The target was a plasmid stabilization system protein from Planctomycetaceae, possibly a single domain of it. Its site was a largely helical surface, bordered by a strand and the N-terminal loop, and the binder was a nanobody. All the complexes described here were modeled, and every binding outcome was a prediction drawn from them, with nothing measured.

Target sequence: MKHFVNLLPDAERELTEIWLAADDRDAVTEAADRIEKALAHDPASFGESRGDGSRISFAPPLAVRFSVMVDDRRVDLGHFWQIADRSR

Starting nanobody: QVQLVESGGGLVQAGGSLRLSCAASGIDFDLHSMAWYRQDPGKQRALVARILPSGFSFYDDSVKGRFTISRDNAKNTVHLQMNSLKPEDTAVYYCNAKEAGESPGYWGQGTQVTVSS

Structure prediction before any mutation:
């Protein structure tokens, strides 16, 4: 059962800014693609709950905060930020 | 079998527009990121634009504001609207389909775009 992945305005802006500034734009693109694929298939297994109904997950060089709208089969991506490879 | 078929290339004067299309079959289109790459003679293919399954799009700096990538998941097509064309946009343009974690993805045969000054 697939979920619709929806980038909210803040996430769109943040991902664009990260991508534009990246030394390795292909790595950012691949990470975003992996996040969308994982969230479309099984968002409840992706990342860790944060106690406020949101979840956080990592696909270096990206991190994402998202919420799962189970009744709508939708995942809303709220924020992206960049993580450094060495700071695992 | 997987097929990606490009169309819409041709000869156009500088300042003009073209709309490239790519029809995909044999893949789960909703799961693939779609892209347009270009190849200049003697060079490797370079990313022009990519669109994720969600519709989020990335553009090379040289085409941002002039080109728009879009996808129609109902028709399994991806498009590149190319406006304000410049002679340096002359290249062979390739459609690419990629599922994350799958390498190398799939490629079309390419369509020539020629922009005269």

Residues are numbered sequentially along each chain, without an antibody numbering scheme. Each candidate carried one edit to the nanobody and was compared with the baseline, the best design up to that point.

## Candidate 1: P53D

P53, in the binder's CDR2, only grazed the target's D33 and E36. Introduced into the binder, P53D severely compromised the predicted affinity, and the starting design remained the baseline. The variant could not be placed on the target with confidence. An aspartate here would bring negative charge toward two acidic residues, and losing the proline may also have relaxed the loop.

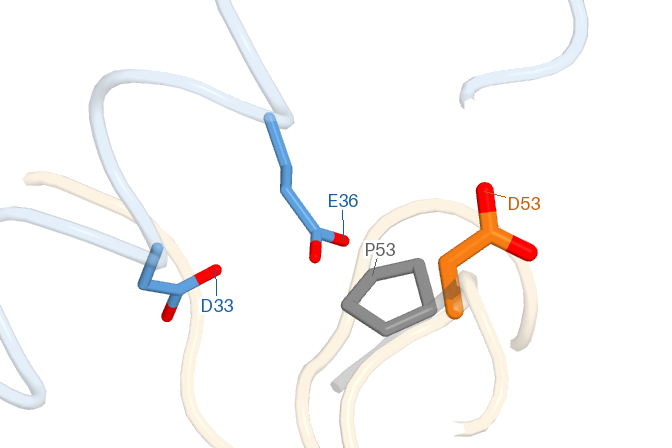
P53D laid onto the earlier pose near target D33 and E36, with the old side chain gray, the new one orange and target residues blue. Throughout, dashed lines are the polar contacts of just the one model drawn; the text follows the consensus of the predictions, so the two can differ.

## Candidate 2: F58Y

The binder's F58, also in CDR2, lay against target L15, W19 and T29. Swapped into the baseline, F58Y was predicted to impair binding badly, and it was dropped. No dependable pose emerged. Tyrosine adds only a hydroxyl, so I suspect this mostly nonpolar patch had either no room for that group or no hydrogen-bond partner to offer it.

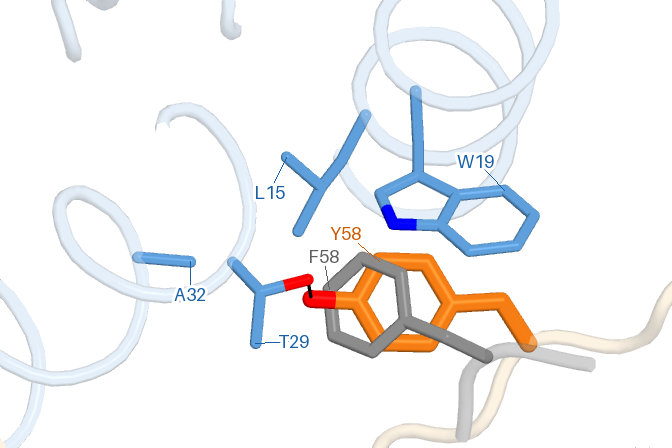
F58Y with target L15, W19, T29 and A32.

## Candidate 3: S33V

S33, in the binder's CDR1, hydrogen-bonded to the target's D33. Engineered into the baseline, S33V roughly preserved predicted binding and was not carried forward. The nanobody adopted a different pose, with the valine against target E12. Valine cannot make the serine's hydrogen bond, and because the binder moved, the even result did not show that this bond was dispensable in the original pose.

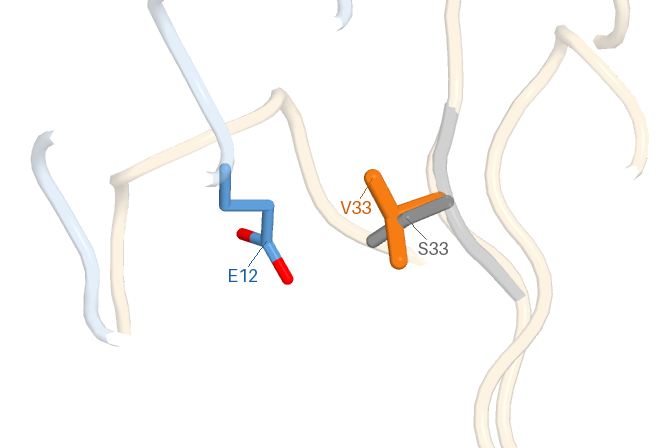
S33V with target E12, the old binder laid onto the new pose.

## Candidate 4: L52Q

The binder's L52, in CDR2, rested on target A32 and E36. When L52Q was introduced, the predicted verdict was a large improvement, and this design became the baseline. The glutamine kept the contact with E36 and added a hydrogen bond to target D33, while binder D30 gained a salt bridge to target K2. A neutral amide probably suited this acidic stretch of helix because it could donate a hydrogen bond, which leucine cannot.

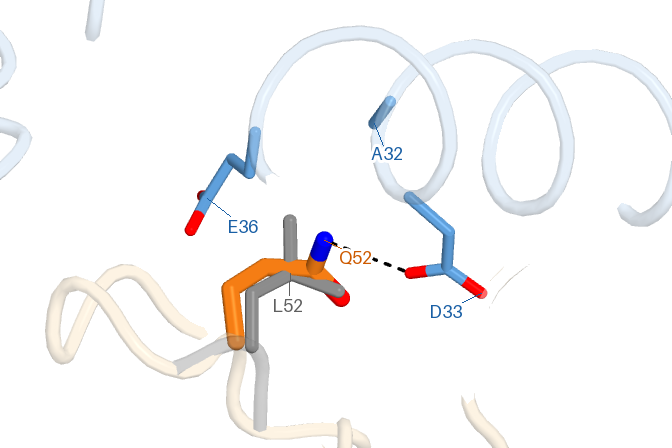
L52Q with target A32, D33 and E36.

## Candidate 5: F56K

F56, in the binder's CDR2, sat against target L7, E12, L15 and T16. Computed against the baseline, F56K came out strongly negative for binding and was discarded. The model found no convincing arrangement of the two chains. Lysine might in principle pair with E12, but it would replace a broad nonpolar ring with a thin, charged chain, probably a poor trade beside the leucines.

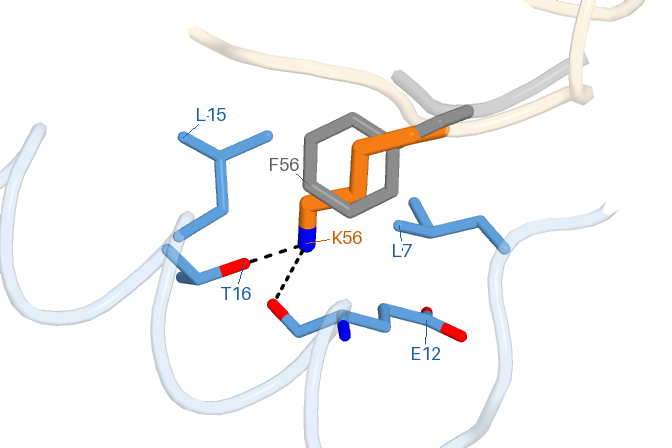
F56K with target L7, E12, L15 and T16.

## Candidate 6: R50E

The binder's R50, in CDR2, leaned on target T29. With R50E in the binder, predicted affinity fell steeply, so the arginine stayed. The complex no longer had a well-defined pose. Target D33 lay nearby, and the likeliest explanation was repulsion between its carboxylate and the new one.

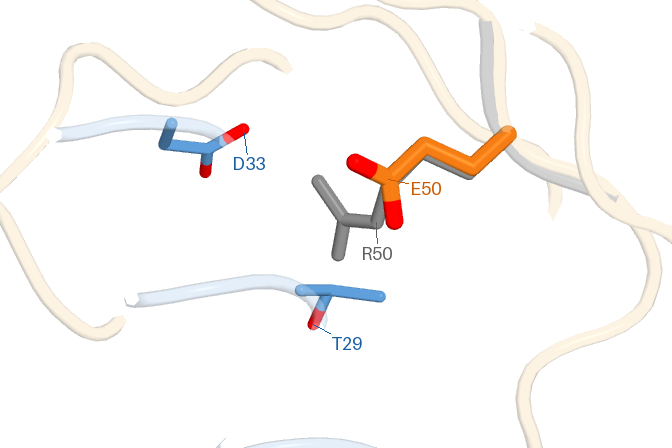
R50E laid onto the earlier pose, with target T29 and D33.

## Candidate 7: S33E

In the baseline, binder S33 still made its hydrogen bond to target D33. Swapping in S33E greatly impaired modeled binding, and the edit was set aside. No reliable placement was found. Glutamate would replace a small hydrogen-bond donor with a longer, negative side chain facing an aspartate, a penalty that the neutral valine had not faced.

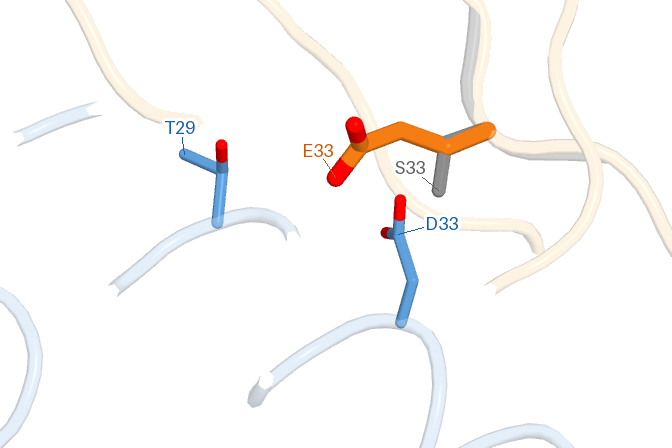
S33E laid onto the earlier pose, with target T29 and D33.

## Candidate 8: F56T

The ring of binder F56 spanned target L7, E12, L15 and T16. Built into the baseline, F56T was predicted to loosen binding drastically and was not kept. The variant's position on the target was uncertain. Threonine has no charge, so lysine's charge could not be the whole story at this position, and the shared loss of the ring looked like the better explanation.

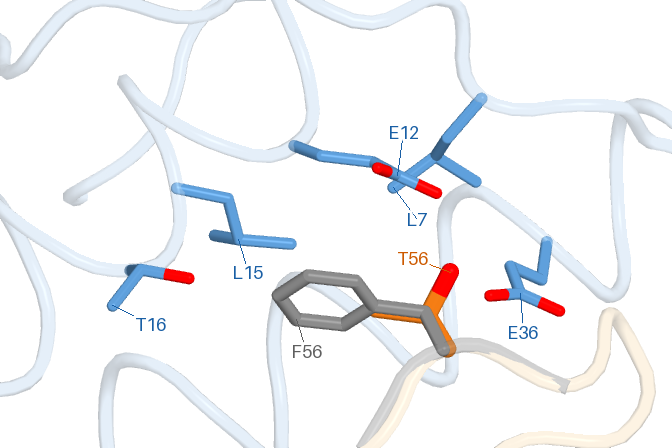
F56T laid onto the earlier pose, with target L7, E12, L15, T16 and E36.

## Candidate 9: A100R

A100, in the binder's CDR3, nestled against target D33, R34 and K37, and its backbone hydrogen-bonded to K37. With A100R introduced, the predicted verdict was severe impairment, and the baseline stood. The model could not settle on a pose. Although D33 offered a possible partner, arginine was probably too bulky for a spot where alanine fitted closely, and it would add positive charge beside R34 and K37.

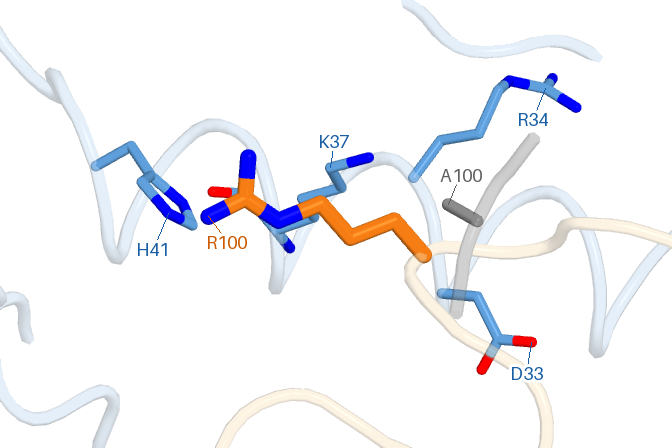
A100R laid onto the earlier pose, with target D33, R34, K37 and H41.

## Candidate 10: F56V

This edit returned to binder F56 and its contacts with target L7, E12, L15 and T16. Set against the baseline, F56V was computed to be far worse for binding and was rejected. It gave no trustworthy pose. Hydrophobicity alone was evidently not enough, perhaps because a short, branched side chain could not cover the surface that the ring did.

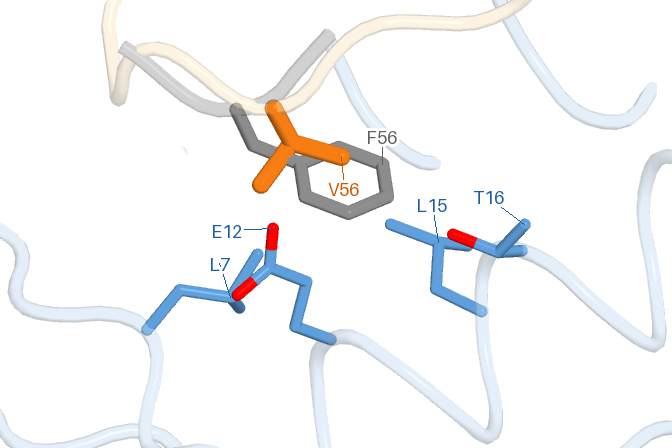
F56V with target L7, E12, L15 and T16.

## Candidate 11: R50Q

Binder R50 still made its contact with target T29. Introducing R50Q improved the predicted affinity, and the new baseline carried L52Q+R50Q. The glutamine held on to T29 and hydrogen-bonded to target D33, although binder K98 lost its salt bridge to target E30. Glutamine and glutamate are nearly the same shape, so the contrast with R50E pointed to chemistry: the amide could donate to D33, where a carboxylate would be repelled. Positive charge was apparently unnecessary here.

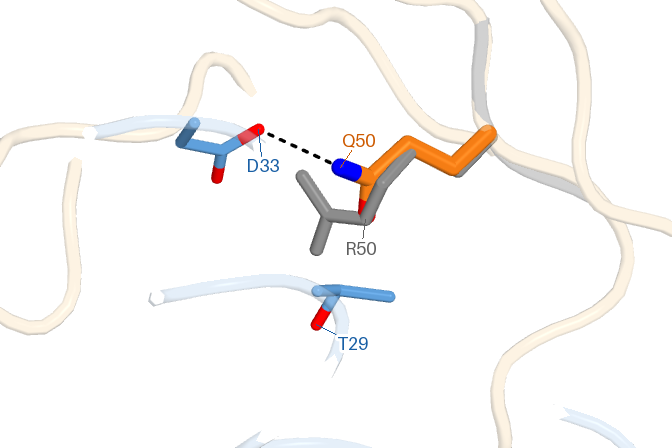
R50Q with target T29 and D33.

## Candidate 12: L31D

The binder's L31, in CDR1, touched target K2 and H41. Swapped into the baseline, L31D boosted predicted binding and was carried forward with the two glutamines. The aspartate formed a salt bridge with K2 and a hydrogen bond with H41, while binder D30 gave up its own bridge to K2. The neighbors here were basic or polar, which probably explains why a carboxylate helped at this edge of the site and hurt near target D33.

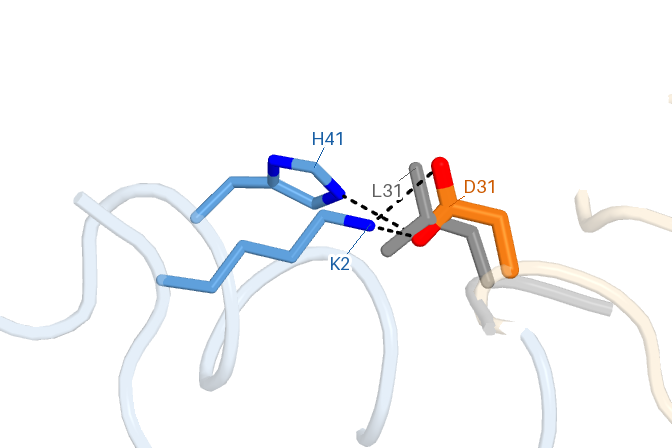
L31D with target K2 and H41.

## Candidate 13: F56Y

In the updated baseline, binder F56 remained against target L7, E12, L15 and T16. Engineering in F56Y loosened predicted binding sharply, and phenylalanine was retained. The pose could not be resolved with confidence, even though the ring was still present. As at binder position 58, the added hydroxyl may have crowded a close fit or been buried without a partner.

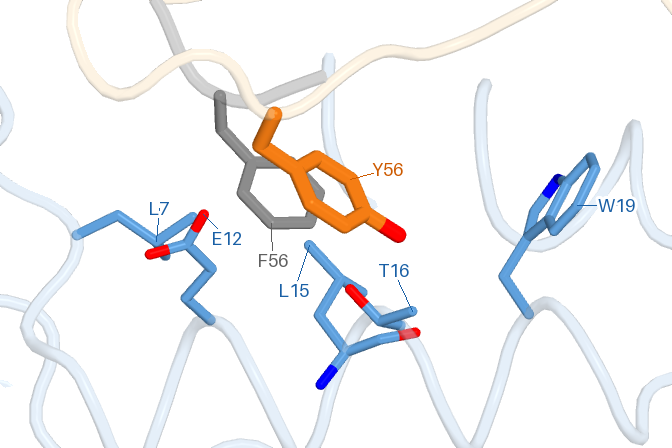
F56Y with target L7, E12, L15, T16 and W19.

## Candidate 14: E99A

E99, in the binder's CDR3, lay along target K37 and formed a salt bridge with it. When E99A was introduced, the predicted verdict was essentially no change, and the baseline kept its glutamate. The alanine made no consistent contact with the target, and binder Q50 lost its hydrogen bond to target D33. The contacts did not explain why these losses cost so little, though salt bridges exposed to water often contribute only modestly.

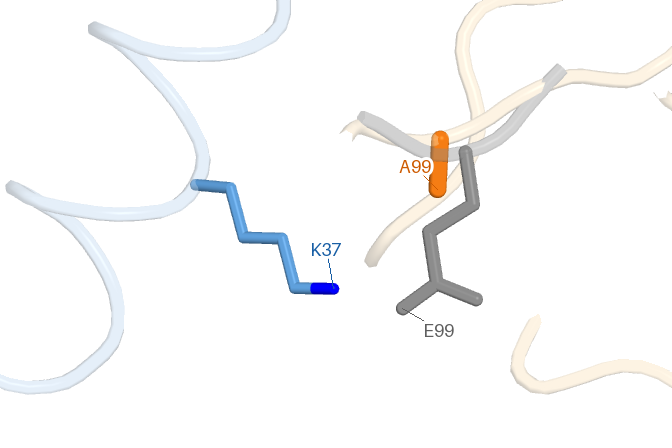
E99A with target K37.

## Candidate 15: F56S

The edited residue was again binder F56, which covered target L7, E12, L15 and T16. Computed against the baseline, F56S was heavily unfavorable for binding and went no further. No credible docking arrangement appeared. Small and polar, serine would leave most of the ring's footprint empty, in keeping with the threonine and valine results.

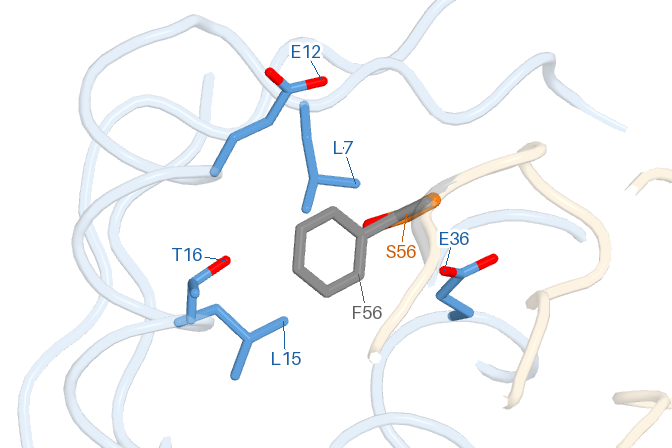
F56S laid onto the earlier pose, with target L7, E12, L15, T16 and E36.

## Candidate 16: P53S

By this stage, binder P53 only brushed target E36. Introduced into the binder, P53S compromised the predicted affinity, though less than P53D had, and it was not adopted. The serine made the same glancing contact, but in CDR3, E99 lost its packing and salt bridge with target K37, and A100 came away from target R34. Since both replacements hurt at a position that hardly met the target, the proline probably served to shape CDR2 and so seat the whole binder.

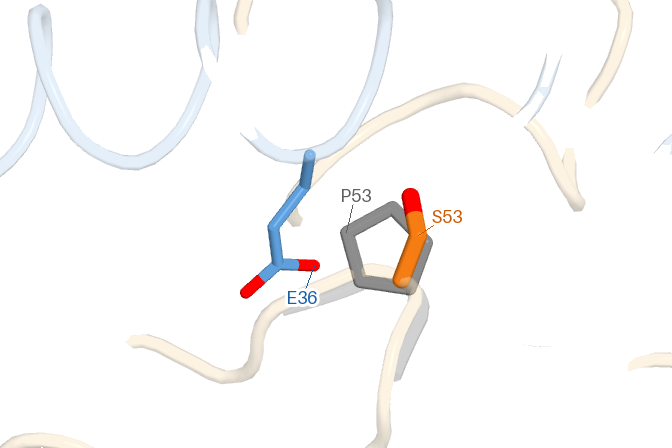
P53S with target E36.

## Candidate 17: F56M

Binder F56 still bridged target L7, E12, L15 and T16. Swapping in F56M was predicted to impair binding severely, and the baseline was unchanged. Its pose could not be pinned down. Methionine is large and nonpolar but also flexible and without a flat face. Taken with the other replacements, this suggested that the patch needed phenylalanine's particular combination of size, rigidity and nonpolarity.

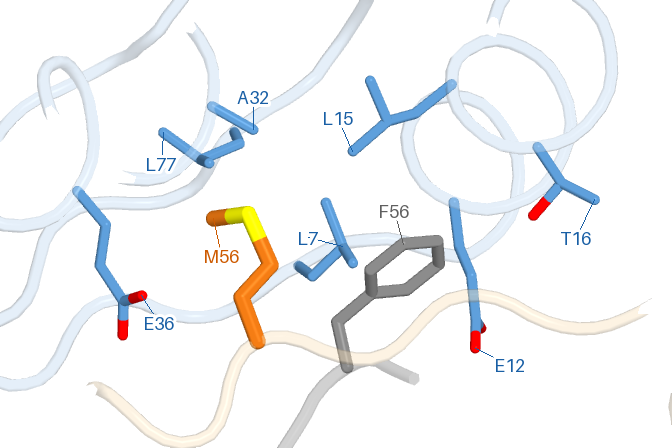
F56M with target L7, E12, L15, T16, A32, E36 and L77.

## The final design

The best design overall carried L31D+R50Q+L52Q. It was predicted to bind far better than the starting nanobody, and its interface was modeled with confidence.

Final nanobody: QVQLVESGGGLVQAGGSLRLSCAASGIDFDDHSMAWYRQDPGKQRALVAQIQPSGFSFYDDSVKGRFTISRDNAKNTVHLQMNSLKPEDTAVYYCNAKEAGESPGYWGQGTQVTVSS

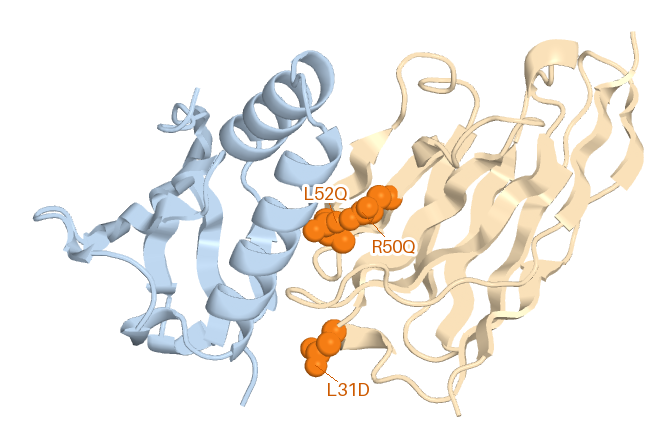
The final complex, with the target pale blue, the binder pale orange and the side chains that differ from the start as orange spheres.

## What this target wants

The predictions favored two phenylalanines in the binder's CDR2: F56 against target L7, E12, L15 and T16, and F58 against target L15, W19 and T29. No replacement tried at either position was tolerated, including tyrosine.

Along the target's acidic helix, the predictions favored neutral hydrogen-bond donors. Binder S33, Q50 and Q52 converged on target D33, and binder S54 bonded to target E36. Between Q52 and S54, proline was preferred at position 53, probably for loop shape. In CDR3, the small A100 was preferred to arginine beside target D33, R34 and K37.

Negative charge was favored where the target was basic, most clearly with binder D31 facing target K2 and H41. In the framework, binder D60 and D61 paired with target R25 and binder L47 met target W19, but none of these was tested by an edit. The salt bridge from binder E99 to target K37 appeared dispensable.

The predictions argued against acidic side chains at binder positions 33, 50 and 53, a bulky cation at position 100, and giving up the proline or either phenylalanine.